# A helical minibinder against phosphoribosylglycinamide formyltransferase

The surface covered by this binder is a patch of strands, edged by loops and short stretches of helix, on a bacterial protein annotated as phosphoribosylglycinamide formyltransferase. It presents aromatic and aliphatic side chains, exposed backbone and a few charges. The binder is a helical chain of 70 residues.

Target sequence: MGDSVKVSLEPRDPAPAKAGPAASAPGPEARAALERVRRISLALPEAHEKVAWGAPTFRVRDRLFVMFVDNHHRDGRLAIWCNAPPGVQGRLVEADPKHFFVPPYVGPGGWIGVRLDTGLEWRVVAGIVREAYKVVAPKRLITALEQARTRV

Starting binder: MSLSLEELLRKALREVKDMDEEEGKELLKEVLDEIKREGGLSPEDMERIAGEFFKEVLIEVFYFIYYYMN

Predicted structure:
């Protein structure tokens, strides 16, 4: 009884295939992809991570620019949903539908889905995340980011 | 007498904006379960209706709806 607060450790290492927390836990591929997304996103000025509604989200001044989506069991995809500048969604999907898709529900808002399980180079993912950040970040942070890059 | 499935979904989306995450999830699960049970809204209908709230509802809520319905 006194250990109910610590139950989050789940001493009941689940009988694997039966259900429960193990079924909802990310697999090794998803965990590695999330770490890559974290490194990319959190390198941006003032970016932070917040788990919301079951998904890791990446934000600047609490404005969301990337959401990590592990839907292997649902739509078969490991992806991010990213904010995007006007027109970018259509161009990416048309140019490379293997890697890019219109995310459900948020597509009309111009968001872009980026698959992380199709061999897309992480440099390309990083560029897309950077553009997503610039859609929502305060102008001073965008200017500082761009000035830092041009100094190099 | 009772709200249509479309009206239930719209009502839920209006209400969830003012709820914390756990309350919002519980409300949406009830409505989404009813939609599943009756089978009366197509995915296209759901996206059309949810689109009315795109600027007002958090993006992660739309992810939750997609996840829960699929």
């Amino acid at each position: 009884m006194g250990d109910s607060v610590k139950v989050s450790l789940e001493p009941r290492d689940p009988a694997p295939a039966k259900a429960g927390p193990a079924a909802s836990a990310p697999g090794p591929e998803a965990r590695a992809a999330l770490e890559r997304v974290r490194r990319i996103s959190l390198a941006l000025p003032e970016a932070h991570e917040k788990v919301a509604w079951g998904a890791p989200t990446f934000r600047v001044r609490d404005r969301l620019f990337v959401m990590f989506v592990d839907n292997h069991h649902r739509d078969g995809r490991l992806a991010i949903w990213c904010n995007a500048p006007p027109g970018v969604q259509g161009r990416l999907v048309e140019a490379d539908p293997k890697h890019f898709f219109v995310p459900p529900y948020v597509g009309p808002g111009g968001w872009i889905g980026v698959r992380l399980d199709t061999g897309l180079e992480w440099r390309v993912v990083a560029g897309i995340v950077r553009e997503a950040y610039k859609v929502v970040a305060p102008k001073r942070l965008i200017t500082a980011l761009e000035q830092a890059r041009t100094r190099v | 007498m009772s709200l249509s499935l479309e009206e239930l979904l719209r009502k839920a989306l209006r209400e969830v904006k003012d709820m914390d995450e756990e309350e919002g999830k519980e409300l949406l699960k009830e409505v989404l379960d009813e939609i599943k049970r009756e089978g009366g809204l197509s995915p296209e209908d759901m996206e059309r209706i949810a689109g009315e709230f795109f600027k007002e509802v958090l993006i992660e809520v739309f992810y939750f709806i997609y996840y829960y319905m699929n």

All structures and binding effects here are computed in silico, not measured. Every mutation is in the binder, and each variant is built from and compared with the incumbent, the best design so far.

## The target's Tyr105 loop and the binder's tail

Phe62Trp alters a helix 4 ring that rests against target Tyr105 and Val106. In short, binding is predicted to be better, so this variant becomes the incumbent. Tryptophan keeps both partners, and its broader ring probably covers the loop more fully. Binder Met46 also reaches target Tyr105, while binder Glu47 leaves target Pro104.

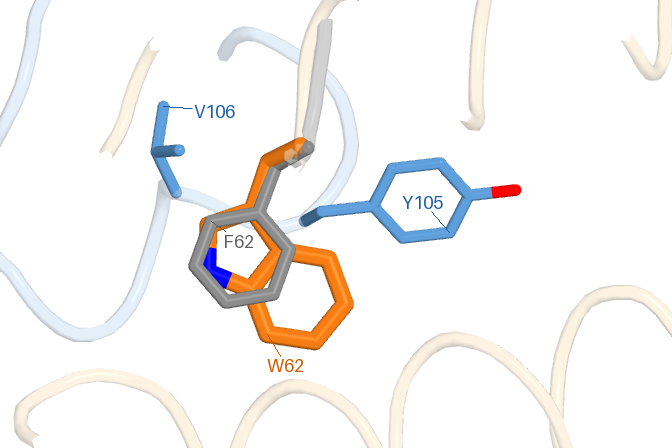
Phe62Trp beside target Tyr105 and Val106, with the old side chain in gray, the new one in orange and target residues in blue. The close-ups each come from a single predicted structure, whose polar contacts are dashed; the discussion ignores those that don't recur across predictions.

Tyr68Arg/Asn70Gln changes a tyrosine with no lasting target contact and an asparagine that grazes target Arg74. With this pair in place, the binder is predicted to bind far more loosely. No reliable placement emerges, and the sparse original contacts do not explain why.

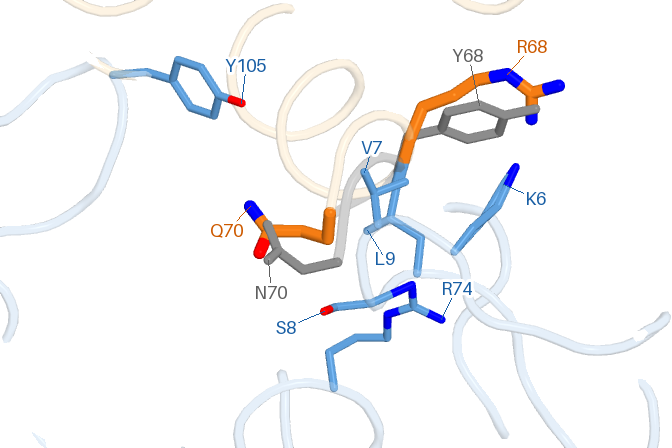
Tyr68Arg/Asn70Gln, with target residues including Arg74 and Tyr105.

Glu47Asp/Tyr66Ser shortens two side chains. Glu47 lies against target Tyr105 and hydrogen-bonds to its backbone; Tyr66 hydrogen-bonds to target Asn71 and Asp75 and touches Pro104 and Tyr105. Predicted binding worsens sharply. The aspartate only brushes target Tyr105, and the serine retains that partner alone. Both appear too short for the original hydrogen bonds, though their effects cannot be separated.

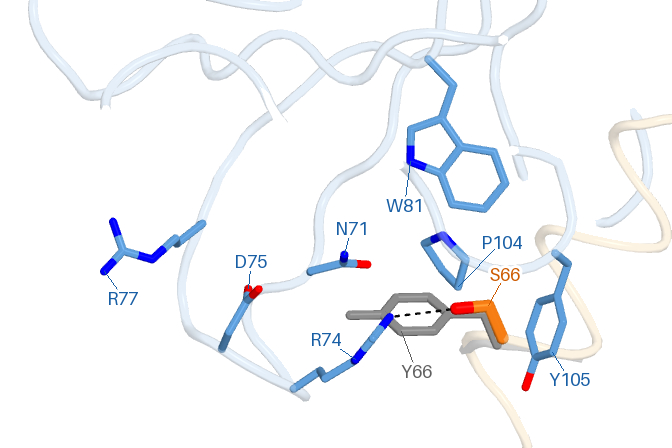
Tyr66Ser among target Asn71, Asp75, Pro104 and Tyr105.

## Helices 3 and 4 across the target face

Ile59Tyr/Glu60Trp puts large rings at neighboring positions. Ile59 nestles among target Leu64, Val106 and Trp111, while Glu60 touches target Ala52 and Trp53 and forms a salt bridge with Arg59. Put briefly, binding is expected to be much worse. The model finds no convincing complex; crowding and the loss of the charge pair are both plausible causes.

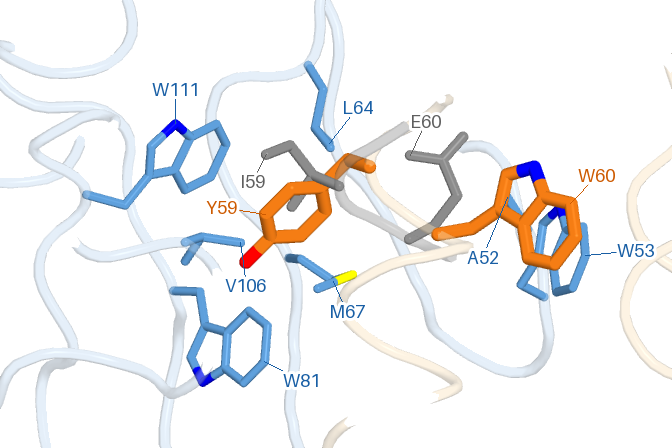
Ile59Tyr/Glu60Trp laid onto the earlier pose, near target Trp53, Leu64, Val106 and Trp111.

Glu47Leu/Tyr67Gln replaces the glutamate bonded to the backbone of target Tyr105 and a tyrosine that touches target Pro21. Once these mutations are made, the binder is expected to hold the target far less tightly. Its position becomes uncertain. Leucine cannot supply the side-chain hydrogen bond, which may matter, but the glutamine could also contribute.

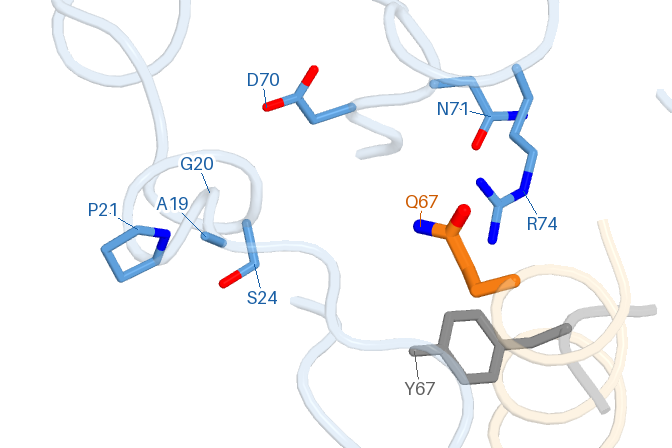
Tyr67Gln near target Pro21, Asp70, Asn71 and Arg74.

Gly51Arg/Tyr67Ile changes that same tyrosine, along with a helix 3 glycine that just reaches target Pro108. Computed binding improves, and the variant takes over as incumbent. The arginine lies against target Pro108, and the isoleucine meets target Asn71. A long side chain adds surface where glycine offers almost none and generally suits a helix better, but the gain belongs to the pair.

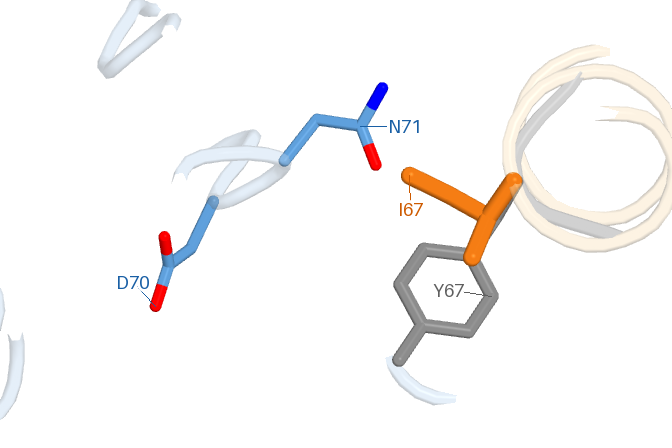
Tyr67Ile beside target Asp70 and Asn71, with the old binder laid onto the new pose.

Pro43Leu/Tyr63Glu alters a proline without a regular target partner and a tyrosine seated among target Ala55, Met67, Val69 and Trp81. Binding is predicted to be much weaker. No dependable pose remains. Placing a carboxylate on this nonpolar floor is the probable cost, although the proline may also help shape helix 3.

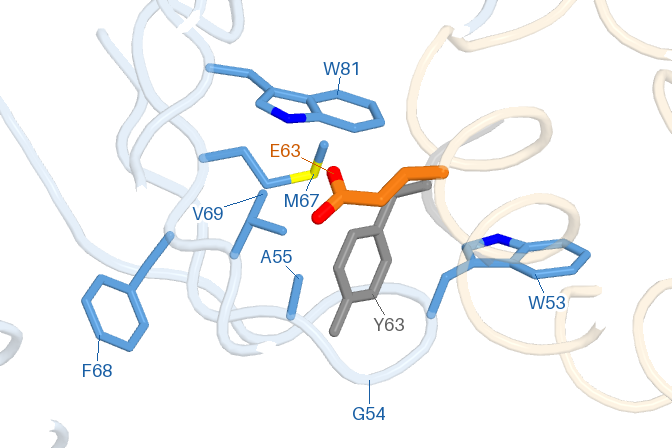
Tyr63Glu laid onto the earlier pose, over target Ala55, Met67, Val69 and Trp81.

Glu60Leu alone replaces the glutamate that touches target Ala52 and Trp53 and pairs with Arg59. The resulting binder is predicted to bind far more loosely, and it cannot be placed with confidence. Leucine offers similar bulk without the charge, which suggests that the salt bridge helps to locate helix 4.

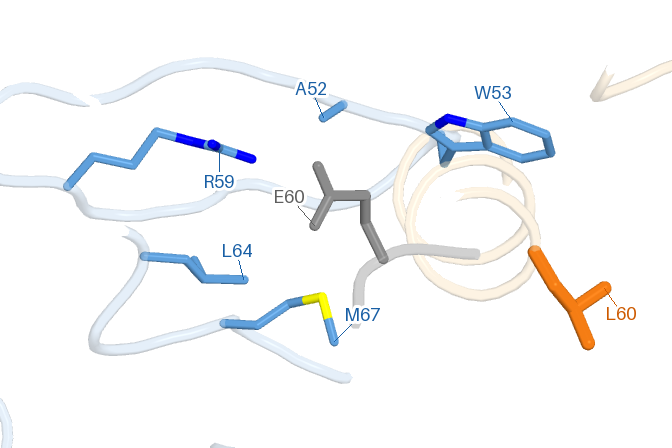
Glu60Leu laid onto the earlier pose, near target Ala52, Trp53 and Arg59.

Phe54Glu/Met69Tyr changes a ring lying on target Val106 and Gly109 and a methionine with no persistent target contact. Predicted binding holds about level, and the incumbent stays. The glutamate hydrogen-bonds to the backbone of target Gly109, perhaps offsetting the lost ring, while the tyrosine remains unengaged. Elsewhere, binder Asn70 gains a hydrogen bond to target Tyr105, and binder Lys36 approaches the like charge of target Arg74.

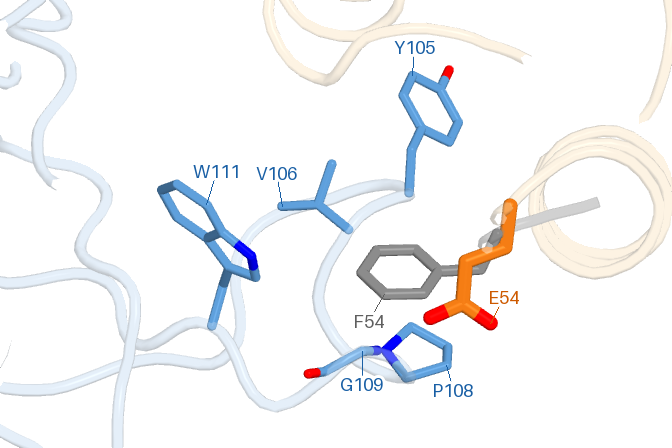
Phe54Glu near target Val106, Pro108, Gly109 and Trp111.

## The flanks at target Trp53 and Val106

Glu21Ile/Phe64Met changes two neighbors of target Trp53. Glu21 hydrogen-bonds to its backbone and touches both it and target Ala52, while Phe64 leans on the tryptophan. In brief, much poorer binding is predicted. The model settles on no clear arrangement, possibly because a polar anchor and an aromatic partner disappear together.

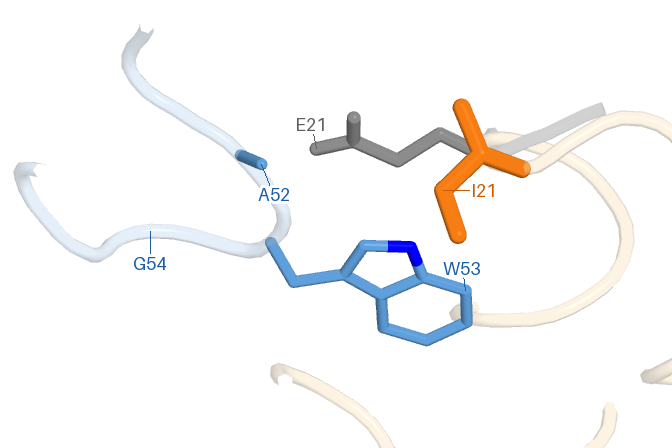
Glu21Ile laid onto the earlier pose, beside target Ala52, Trp53 and Gly54.

Leu28Trp/Trp62Met enlarges a residue touching target Trp53 and shrinks the one on target Tyr105 and Val106. So altered, the binder is expected to grip much more loosely. Both new residues keep the old partners; binder Met46 loses target Tyr105, and binder Glu47 regains target Pro104. This reverses the changes seen with Phe62Trp and fits a preference for a broad ring at 62, though crowding at 28 is also possible.

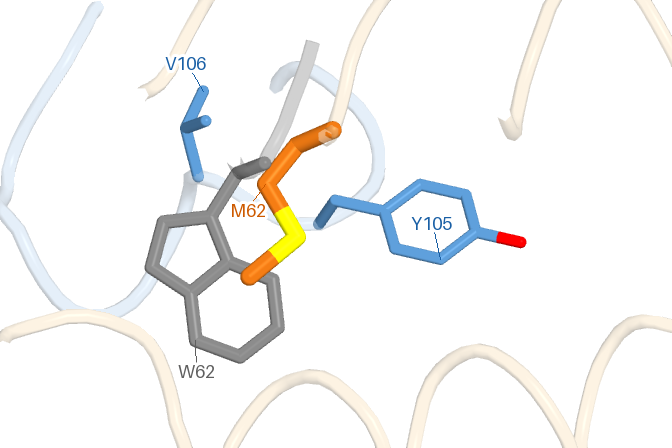
Trp62Met beside target Tyr105 and Val106.

Phe53Leu/Ile59Pro changes a phenylalanine that makes no sustained target contact and the isoleucine among target Leu64, Val106 and Trp111. Modelled binding improves, making this the incumbent. The leucine stays off the interface, and the proline keeps target Leu64 and Trp111 but not Val106. Binder Phe54 also loses target Val106, and binder Tyr63 loses target Trp81. Lost contacts do not explain a gain; proline may steady the start of helix 4, or leucine may suit the binder's own core.

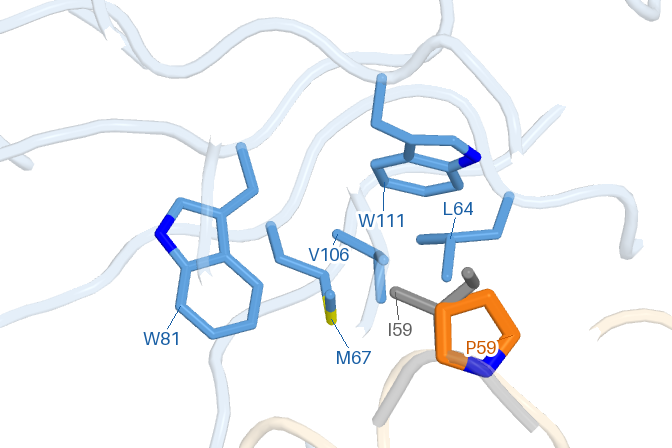
Ile59Pro among target Leu64, Val106 and Trp111.

Lys25Ile/Pro59Trp replaces a lysine resting on target Trp53 and the proline against target Leu64 and Trp111. The short version: predicted binding is far worse. The isoleucine keeps its partner, but the new tryptophan trades target Leu64 for Val106, and the binder moves. Together with the earlier tyrosine, this hints at limited room at 59, although neither ring is tested alone.

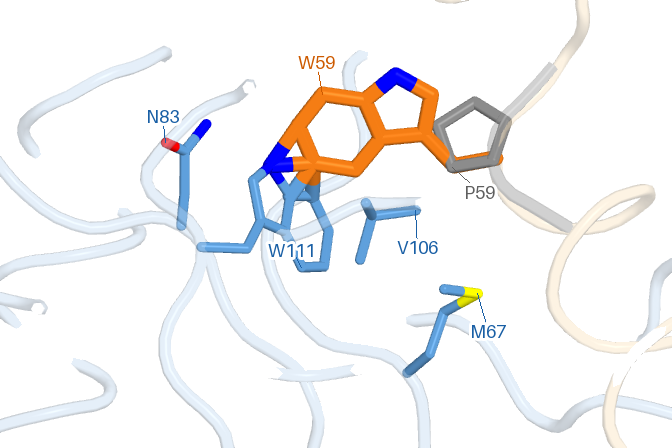
Pro59Trp near target Met67, Val106 and Trp111, with the old binder laid onto the new pose.

Glu47Val/Glu60His removes two acids, one engaging target Pro104 and the backbone of Tyr105, the other paired with target Arg59 beside Ala52 and Trp53. With both replaced, the binder is predicted to bind far less tightly. It sits differently, with the valine merely skimming target Pro108. The histidine touches target Ala52, Trp53 and Thr57 but makes no salt bridge, again suggesting that nonpolar contact cannot substitute for charge at 60.

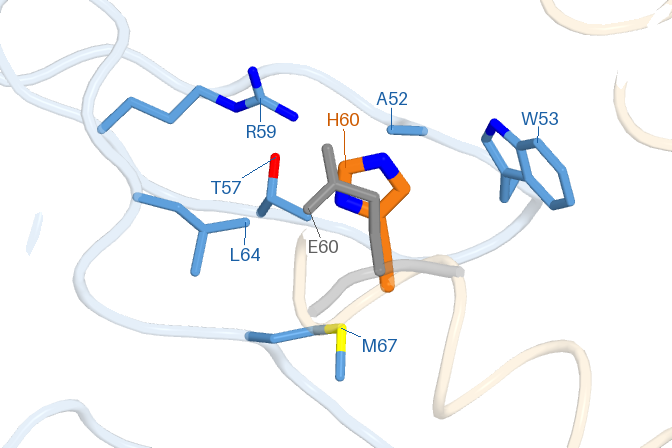
Glu60His near target Ala52, Trp53, Thr57 and Arg59.

Val61Trp enlarges a small side chain that touches target Trp53. Computed binding worsens greatly. The new ring still meets that tryptophan, but the binder is displaced: its Val16 and Leu28 lose contact with target Trp53, and its Glu21 loses the backbone hydrogen bond. New contacts by binder Phe54 and Glu60 do not compensate. The extra bulk seems to pry open a snug socket.

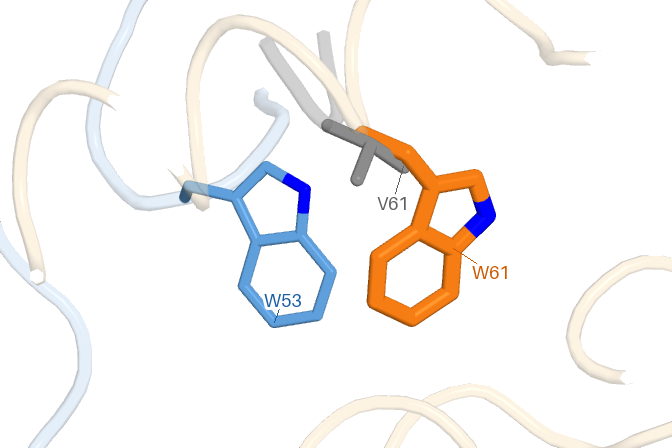
Val61Trp against target Trp53.

## The strand floor and its rim

Tyr63Lys/Tyr66Leu replaces two rings. Tyr63 covers target Gly54, Ala55, Met67 and Val69; Tyr66 spans target Val69, Asn71, Trp81, Pro104 and Tyr105, hydrogen-bonding to Asn71. Put simply, modelled binding is worse. The lysine keeps much of the floor and hydrogen-bonds to the backbone of target Trp53, while the leucine gives up target Val69 and Asn71. Their hydrocarbon portions probably stand in for the rings only in part.

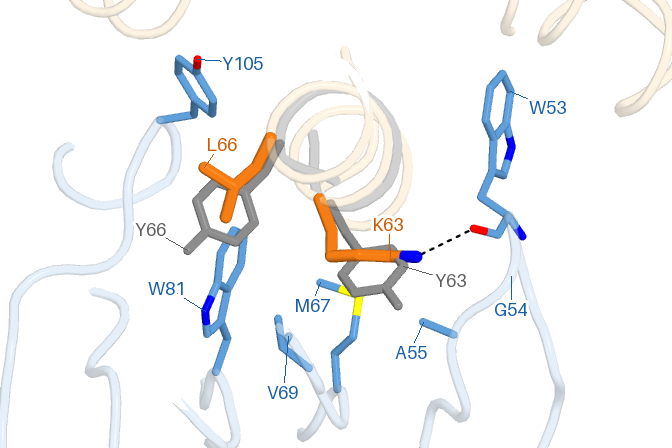
Tyr63Lys/Tyr66Leu among target Trp53, Met67, Val69, Trp81 and Tyr105.

Glu47Met/Tyr66Thr revisits the glutamate bonded to target Tyr105 and the tyrosine bonded to target Asn71. This binder is expected to bind more loosely. It changes position, with the methionine only glancing off target Tyr105 and Pro108, and the threonine retaining just target Trp81 and Pro104. Both hydrogen bonds vanish, suggesting that these sites need reach as well as a polar tip.

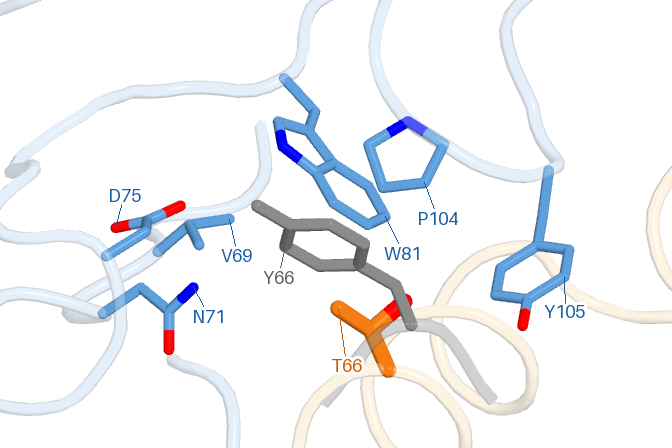
Tyr66Thr near target Asn71, Trp81, Pro104 and Tyr105.

Glu21Ser/Ile67Val trims the glutamate bonded to the backbone of target Trp53 and an isoleucine now only lightly touching target Asp70 and Asn71. Predicted binding falls steeply. The serine no longer engages the target, while the valine still brushes target Asn71. The lost hydrogen bond is the likelier cause, since the isoleucine has little contact to lose.

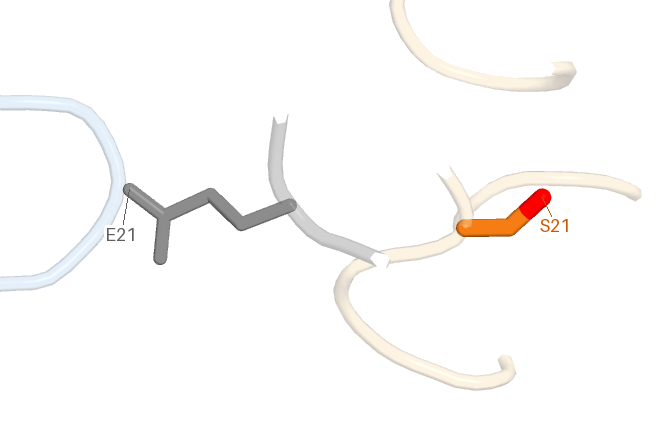
Glu21Ser, with the old binder laid onto the new pose and no target residue near enough to draw.

## The assembled interface

The best design carries Gly51Arg/Phe53Leu/Ile59Pro/Phe62Trp/Tyr67Ile. It is predicted to bind far better than the starting binder, with a confidently modelled interface.

Final binder: MSLSLEELLRKALREVKDMDEEEGKELLKEVLDEIKREGGLSPEDMERIARELFKEVLPEVWYFIYIYMN

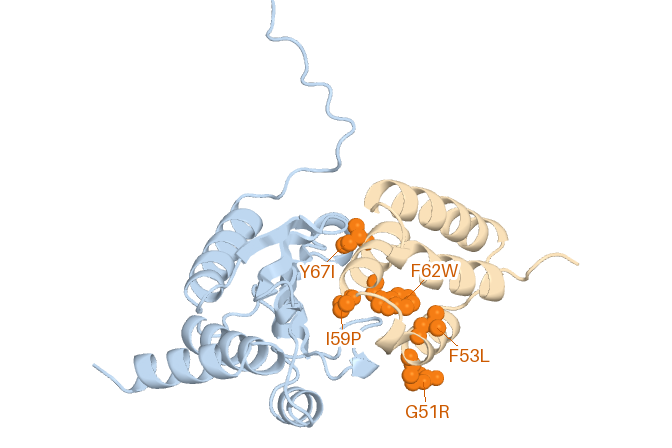
The final complex, with the target in pale blue, the binder in pale orange and side chains that differ from the start as orange spheres.

The predictions favor a close-fitting socket for target Trp53, formed by binder Val16, Lys25, Leu28, Val61 and Phe64, with position 61 kept small. They favor a broad ring at binder position 62 against target Tyr105 and Val106, and tyrosines at 63 and 66 for the nonpolar floor and the hydrogen bond to target Asn71. A compact residue at 59 suits target Leu64 and Trp111. Arg51 with Ile67, and Leu53 with Pro59, are supported as pairs, while position 54 appears tolerant.

Three binder glutamates supply the favored polar anchors: Glu60 to target Arg59, Glu21 to the backbone of target Trp53, and Glu47 to the backbone of target Tyr105. Only Glu60 is tested alone, so its case is the firmest. The predictions argue against shortening or neutralizing these acids, putting charge at 63, shrinking 66, or forcing large rings into 59 and 61.